The target is a bacterial PTS EIIB type-2 domain-containing protein, or possibly one domain of it. EIIB domains relay phosphate to incoming sugars in the phosphotransferase system.

Target sequence: MNKKHVLIACGTGVATSTVVCMRVKEELEKNNIPATVEQCKVAELPSKIANADLVVTTTSYESNDIPVIRALSFLTGVGIEADVQKIVEILQ

Starting minibinder, 87 residues: SKKKRLLRELIDIIRDAFNKKVKAGEKKFKYYLSEKDLKWAAMGINAAANDEDEEEVRMIAETLAEYLSPEELEILIDMLEKFLAAQ

Co-folded model of the target and the binder:
Amino acid sequence: MNKKHVLIACGTGVATSTVVCMRVKEELEKNNIPATVEQCKVAELPSKIANADLVVTTTSYESNDIPVIRALSFLTGVGIEADVQKIVEILQ
Amino acid sequence: SKKKRLLRELIDIIRDAFNKKVKAGEKKFKYYLSEKDLKWAAMGINAAANDEDEEEVRMIAETLAEYLSPEELEILIDMLEKFLAAQ
Repeated sequence: MNKKHVLIACGTGVATSTVVCMRVKEELEKNNIPATVEQCKVAELPSKIANADLVVTTTSYESNDIPVIRALSFLTGVGIEADVQKIVEILQ
Repeated sequence: SKKKRLLRELIDIIRDAFNKKVKAGEKKFKYYLSEKDLKWAAMGINAAANDEDEEEVRMIAETLAEYLSPEELEILIDMLEKFLAAQ
């Protein structure tokens, strides 16, 4: 089973991406998915996605090369179960 | 400070939503978050305020105001007021 790599990219700043990163890490651990979780800026995504399996972002980033999940639920809790299920399906 | 102002504005949005829902007698809500999930939401709000991102603070506040029950909003207000007091 390959170790997965998740990018957290928020255009709103460091503090919010840190919270999203912490919450995503917790949910991956709860689902027994071995993964690294890395924070980066949206501008860094084109150079980083080649080595990643998933992007979680608060911005309108779109890609045909990698799955992208919007992160608002990880900040609000509203709808987080559906987004966690999507992550699990992508990374298993 | 701008962070302090944003936290106050957000708390006011949440409190107004609480008051409206109590007056309307709303009893059925789409989302029921655990106390742990509400703590995560409060941390997210505090983080958005730390980043001084007015648009993100408003977006988070409006989402929570729309979907949370009066009981959840009251718990959230209490958590946020603790962050405000620590400023």

The site spans two helical regions of the target, one including A15, T16, V19, M22, R23 and E26, the other L72, L75 and T76. Loop residues such as G13, T58 and V78 complete it.

All structures and effects on binding here come from computational prediction, not measurement. Each variant mutates the binder and is compared with the parent sequence, meaning the best design so far.

## G44Q

What happens when G44Q adds a side chain to helix 2?

Prediction: The mutation is strongly disfavored by the calculation. Binder G44 just brushes target T16, V19 and L75, and with glutamine the complex cannot be modelled reliably. The helix probably passes too close to the target to fit a long side chain here.

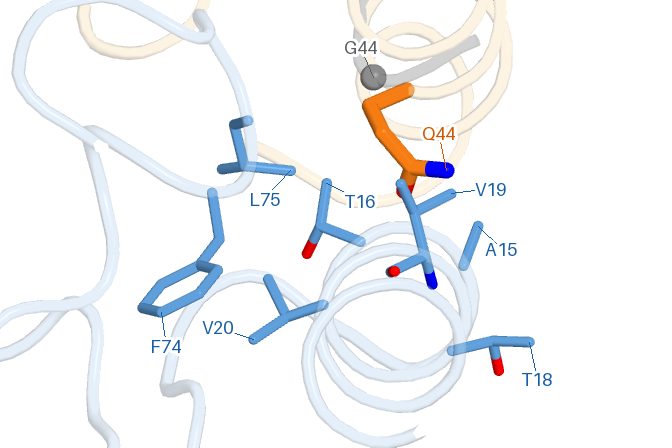
G44Q laid onto the parent's pose, with the old residue gray, the new one orange and target residues, including T16, V19 and L75, blue. In every panel, a dashed line is a polar contact in that particular model; the text goes by what most predictions agree on, which may be fewer bonds.

## A47N

How does a polar amide, A47N, fare one turn along?

Prediction: A47N is predicted to be highly deleterious. The alanine rests against target A15 and T16, whereas the variant has no dependable placement. Asparagine may be too large, too polar or both.

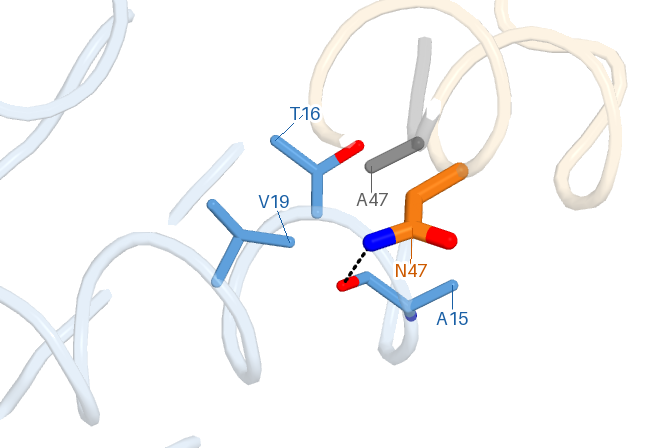
A47N with target A15, T16 and V19.

## A47L

What about the hydrophobic alternative, A47L?

Prediction: Predicted affinity decreases sharply. Leucine keeps the position facing target A15 and T16 nonpolar, yet the binding mode again becomes uncertain. That points to size as the problem shared by both replacements.

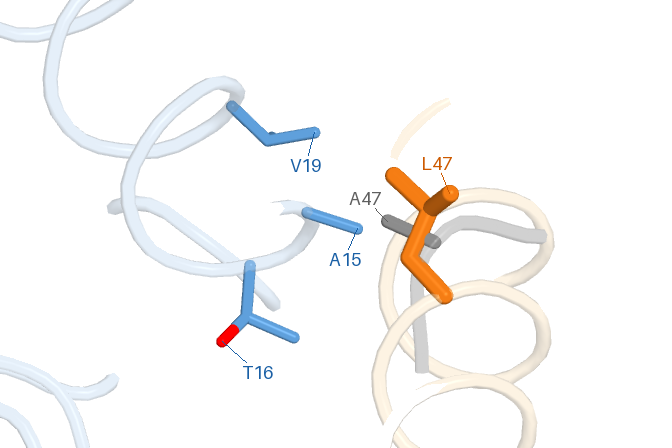
A47L beside target A15, T16 and V19.

## L10A

Does trimming a side chain in helix 1 with L10A matter?

Prediction: The calculation favors L10A, and it joins the parent sequence. Neither leucine nor alanine keeps up any contact with the target, so the contacts do not explain the gain. An effect on the binder's own packing is one possibility.

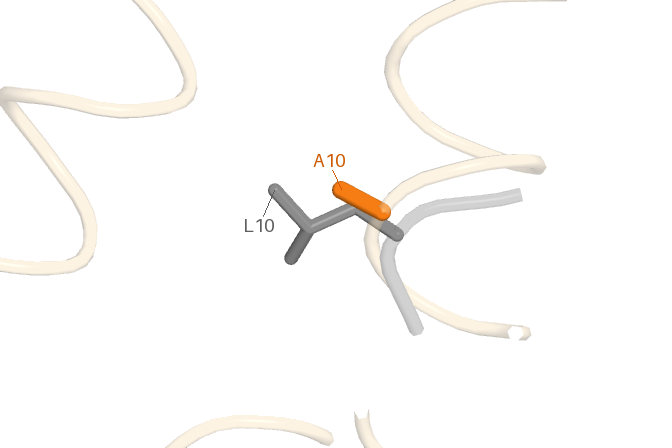
L10A, with no target residue near enough to be drawn.

## D51K

What does reversing a charge in helix 2 with D51K do?

Prediction: There is a large decrease in predicted affinity. Binder D51 sits against target G13 and A15, hydrogen bonding to the backbone of A15 and T16 and to the T16 side chain. Backbone NH groups exposed at the start of a helix are natural partners for a carboxylate. Lysine cannot accept such bonds, which may be why no convincing complex emerges.

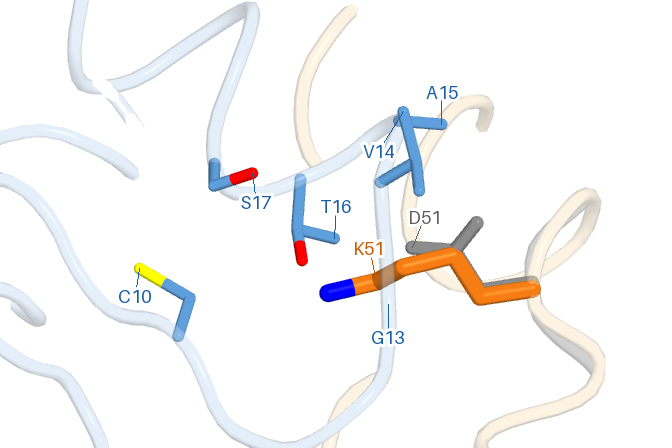
D51K laid onto the parent's pose, near target G13, V14, A15 and T16.

## D51L

And if D51L removes the charge instead?

Prediction: This too is predicted to be strongly deleterious. Leucine branches like aspartate but cannot hydrogen bond to target A15 and T16, and the binder's placement is left in doubt. Similar shape is apparently not enough.

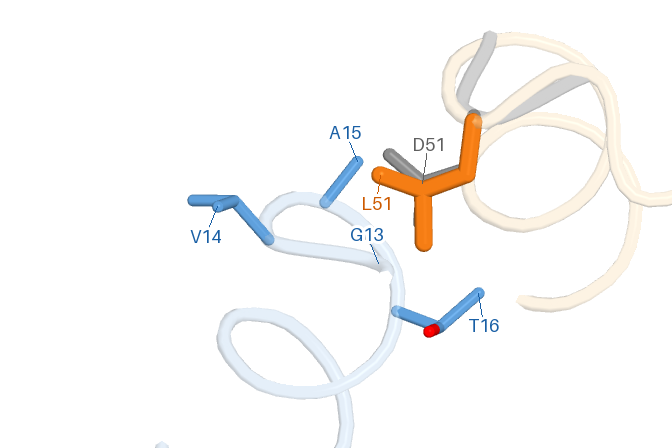
D51L superimposed on the parent's pose, with target G13, V14, A15 and T16.

## A48L

How does helix 2 respond to the extra bulk of A48L?

Prediction: The calculation strongly disfavors it. Alanine only grazes target T16, while leucine presses against it. Binder N50, D53 and I60 gain contacts with target A15, T12 and L72, respectively, but binder T63 loses target T76. Leucine may be shifting the whole interface, so added contacts need not mean a better fit.

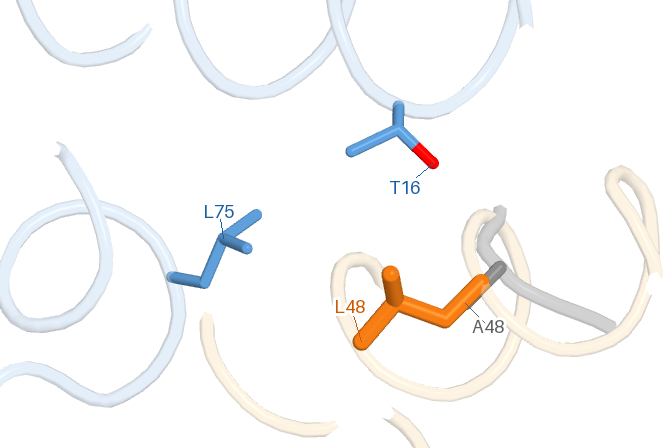
A48L with target T16 and L75.

## E56M

What follows when E56M swaps an acid for a nonpolar side chain in helix 3?

Prediction: Predicted affinity increases, and E56M is carried forward alongside L10A. Glutamate leans on target T16 and hydrogen bonds to T16 and T58, whereas methionine merely skims T58, L72 and L75. Those hydrogen bonds may not have repaid the cost of stripping water from a charge beside two leucines.

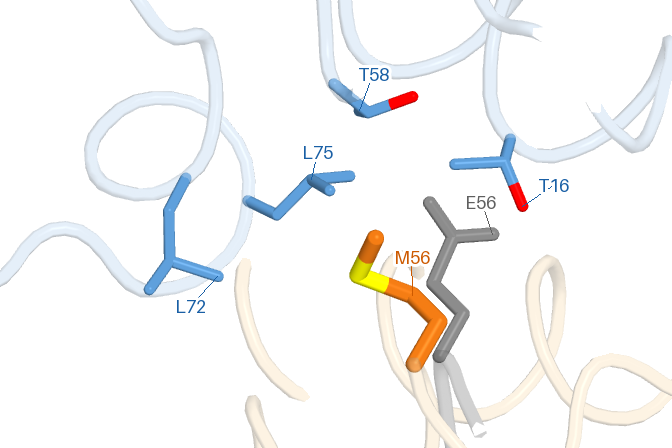
E56M among target T16, T58, L72 and L75.

## M43L

Does the conservative swap M43L in helix 2 make a difference?

Prediction: It is predicted to be neutral, and the parent sequence stands. Methionine lightly touches target V19 and M22, and leucine just reaches V19. Neither seems to contribute much.

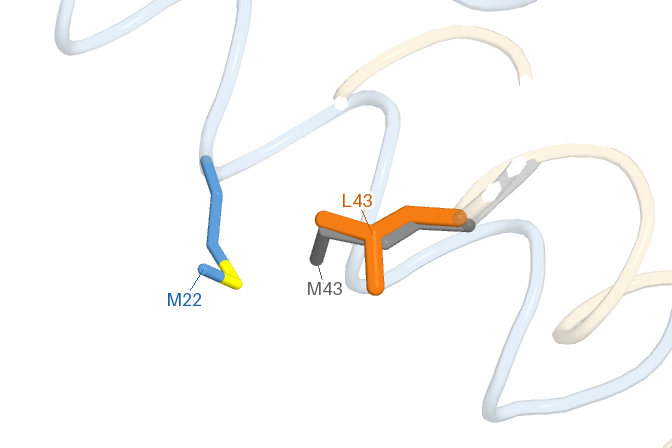
M43L near target M22.

## M59E

What is the effect of adding a charge to helix 3 with M59E?

Prediction: Predicted affinity is essentially unchanged, so M59 stays. Both side chains lie against target L72. Glutamate may supply that contact through its methylene groups while its charge stays in water.

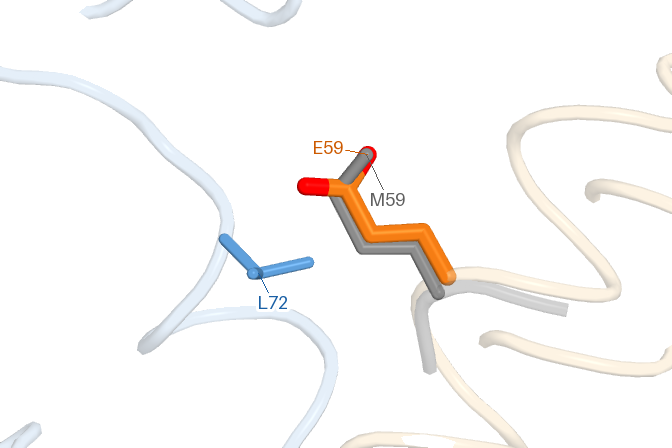
M59E beside target L72.

## K36N

How does K36N, which removes a positive charge from helix 2, compare?

Prediction: The mutation comes out neutral in the calculation and is not kept. Lysine's salt bridge to target E26 gives way to a glancing contact, while binder W40 gains a hydrogen bond to E26. Either that compensates, or the bridge is worth little, as is common on protein surfaces.

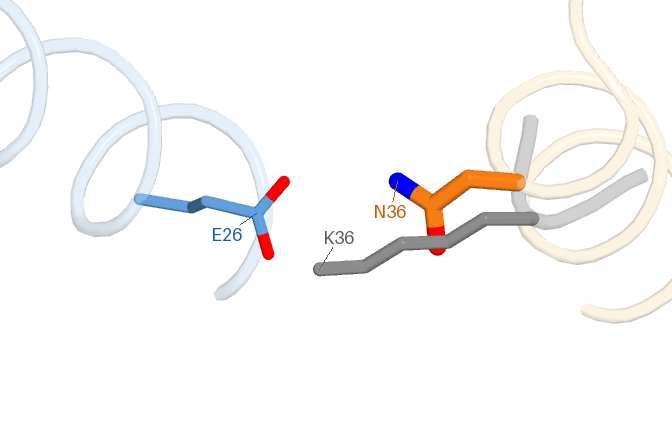
K36N with target E26.

## A48Q

What does a polar side chain do at position 48, in A48Q?

Prediction: A48Q is heavily disfavored by the calculation. Alanine's faint contact with target T16 becomes close packing and a hydrogen bond. However, binder M59 loses target L72, and binder K36 approaches the like charge of target K30. Together with A48L, this suggests too little room, whatever the polarity.

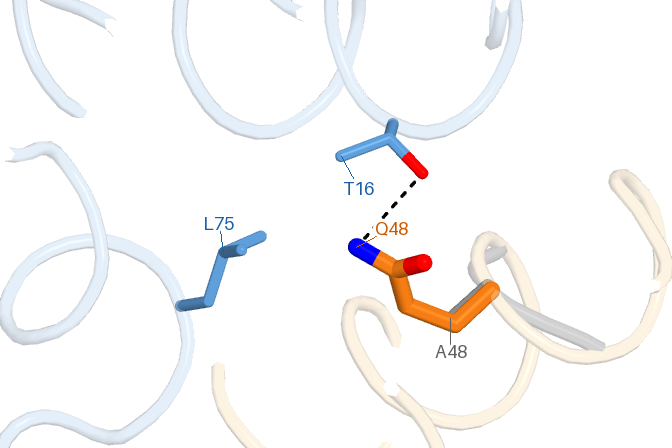
A48Q next to target T16 and L75.

## W40R

What if W40R trades an aromatic ring in helix 2 for a positive charge?

Prediction: The trade is predicted to be deleterious. Tryptophan spreads across target V19, M22, R23 and E26. Arginine forms a salt bridge with E26, but gives up V19 and M22 and lies against the positive R23. Lost hydrophobic packing and charge repulsion probably outweigh the new bridge.

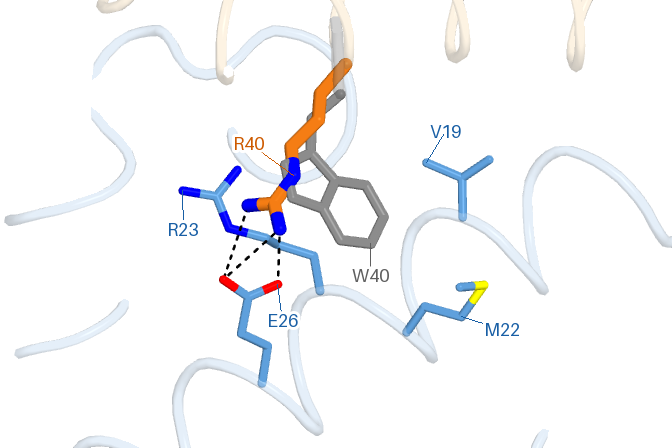
W40R with target V19, M22, R23 and E26.

## L64M

How does a more flexible side chain, L64M, do in helix 3?

Prediction: Predicted affinity holds about level, and the parent sequence keeps L64. Methionine preserves the packing against target T76, which seems sufficient. New contacts from binder D51 to the target's G13 backbone and from binder M56 to target T12 bring no evident gain.

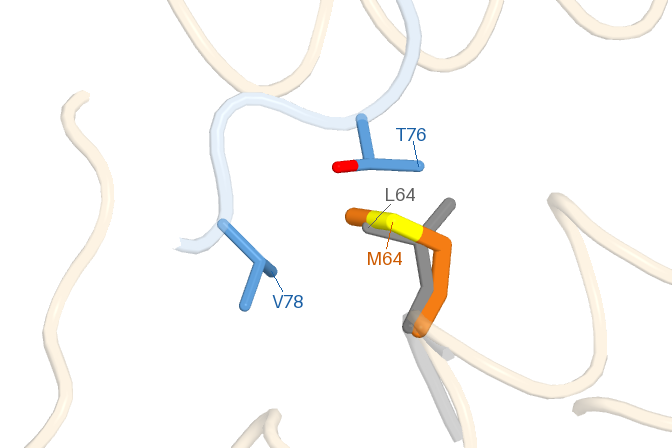
L64M beside target T76 and V78.

## D51F

What comes of an aromatic ring at position 51, with D51F?

Prediction: Predicted affinity decreases steeply. Phenylalanine cannot reproduce aspartate's hydrogen bonds to target A15 and T16, and no reliable binding mode is found. As with lysine and leucine, losing the small carboxylate is the likely cause.

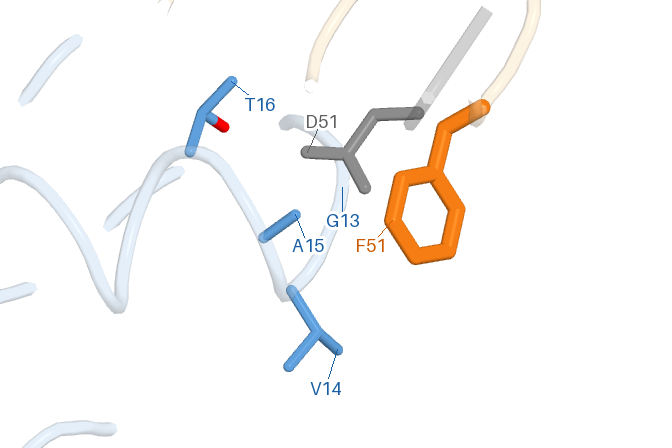
D51F with target G13, V14, A15 and T16.

## L64T

Does the shorter, more polar side chain of L64T change things?

Prediction: L64T is disfavored by the calculation. Leucine sits snugly against target T76, but threonine hardly reaches it. Since methionine is tolerated, the position appears to need nonpolar reach more than one exact shape.

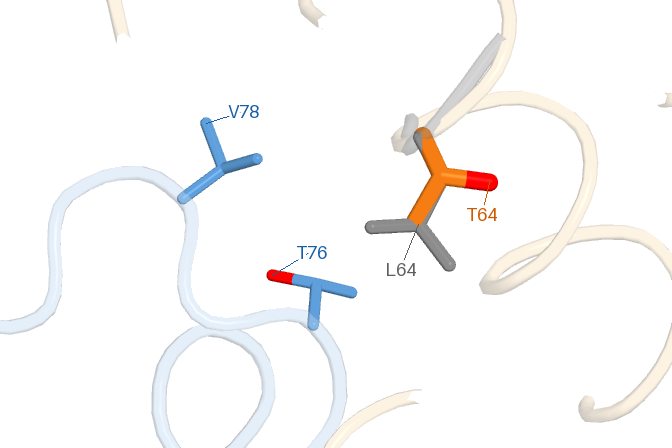
L64T near target T76 and V78.

## The best design

The top-ranked variant is L10A+E56M. Its interface is modelled with confidence, and its predicted binding is far better than that of the starting design.

Final sequence: SKKKRLLREAIDIIRDAFNKKVKAGEKKFKYYLSEKDLKWAAMGINAAANDEDEEMVRMIAETLAEYLSPEELEILIDMLEKFLAAQ

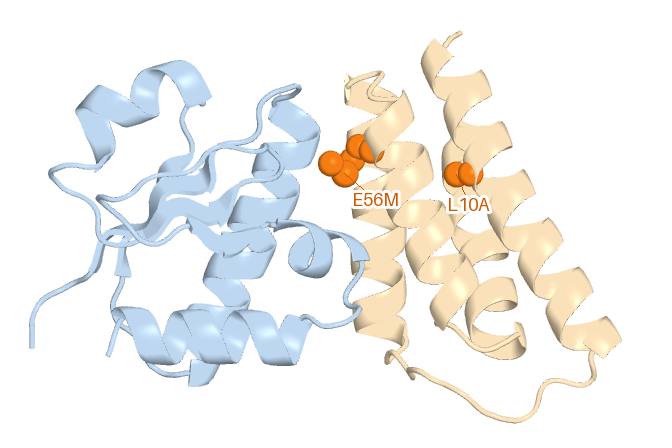
The final complex, with the target pale blue, the binder pale orange and the side chains changed by L10A+E56M as orange spheres.

## What this target wants

On binder helix 2, the predictions favor aspartate at 51, hydrogen bonded to target A15 and T16, and tryptophan at 40, covering target V19, M22, R23 and E26. Between them they favor very small residues: glycine at 44 and alanine at 47 and 48. Avoid bulk there, since every larger replacement tried is strongly disfavored.

On helix 3, they favor methionine over glutamate at 56, and leucine or methionine over the shorter threonine at 64, against target T76. Binder I60, T63 and Y67 extend the packing over target L75, T76 and V78, and binder D37 pairs with target R23, though none of these is varied here.

Binder positions 36, 43 and 59 each tolerate the one mutation tried. Away from the interface, the predictions prefer alanine to leucine at position 10.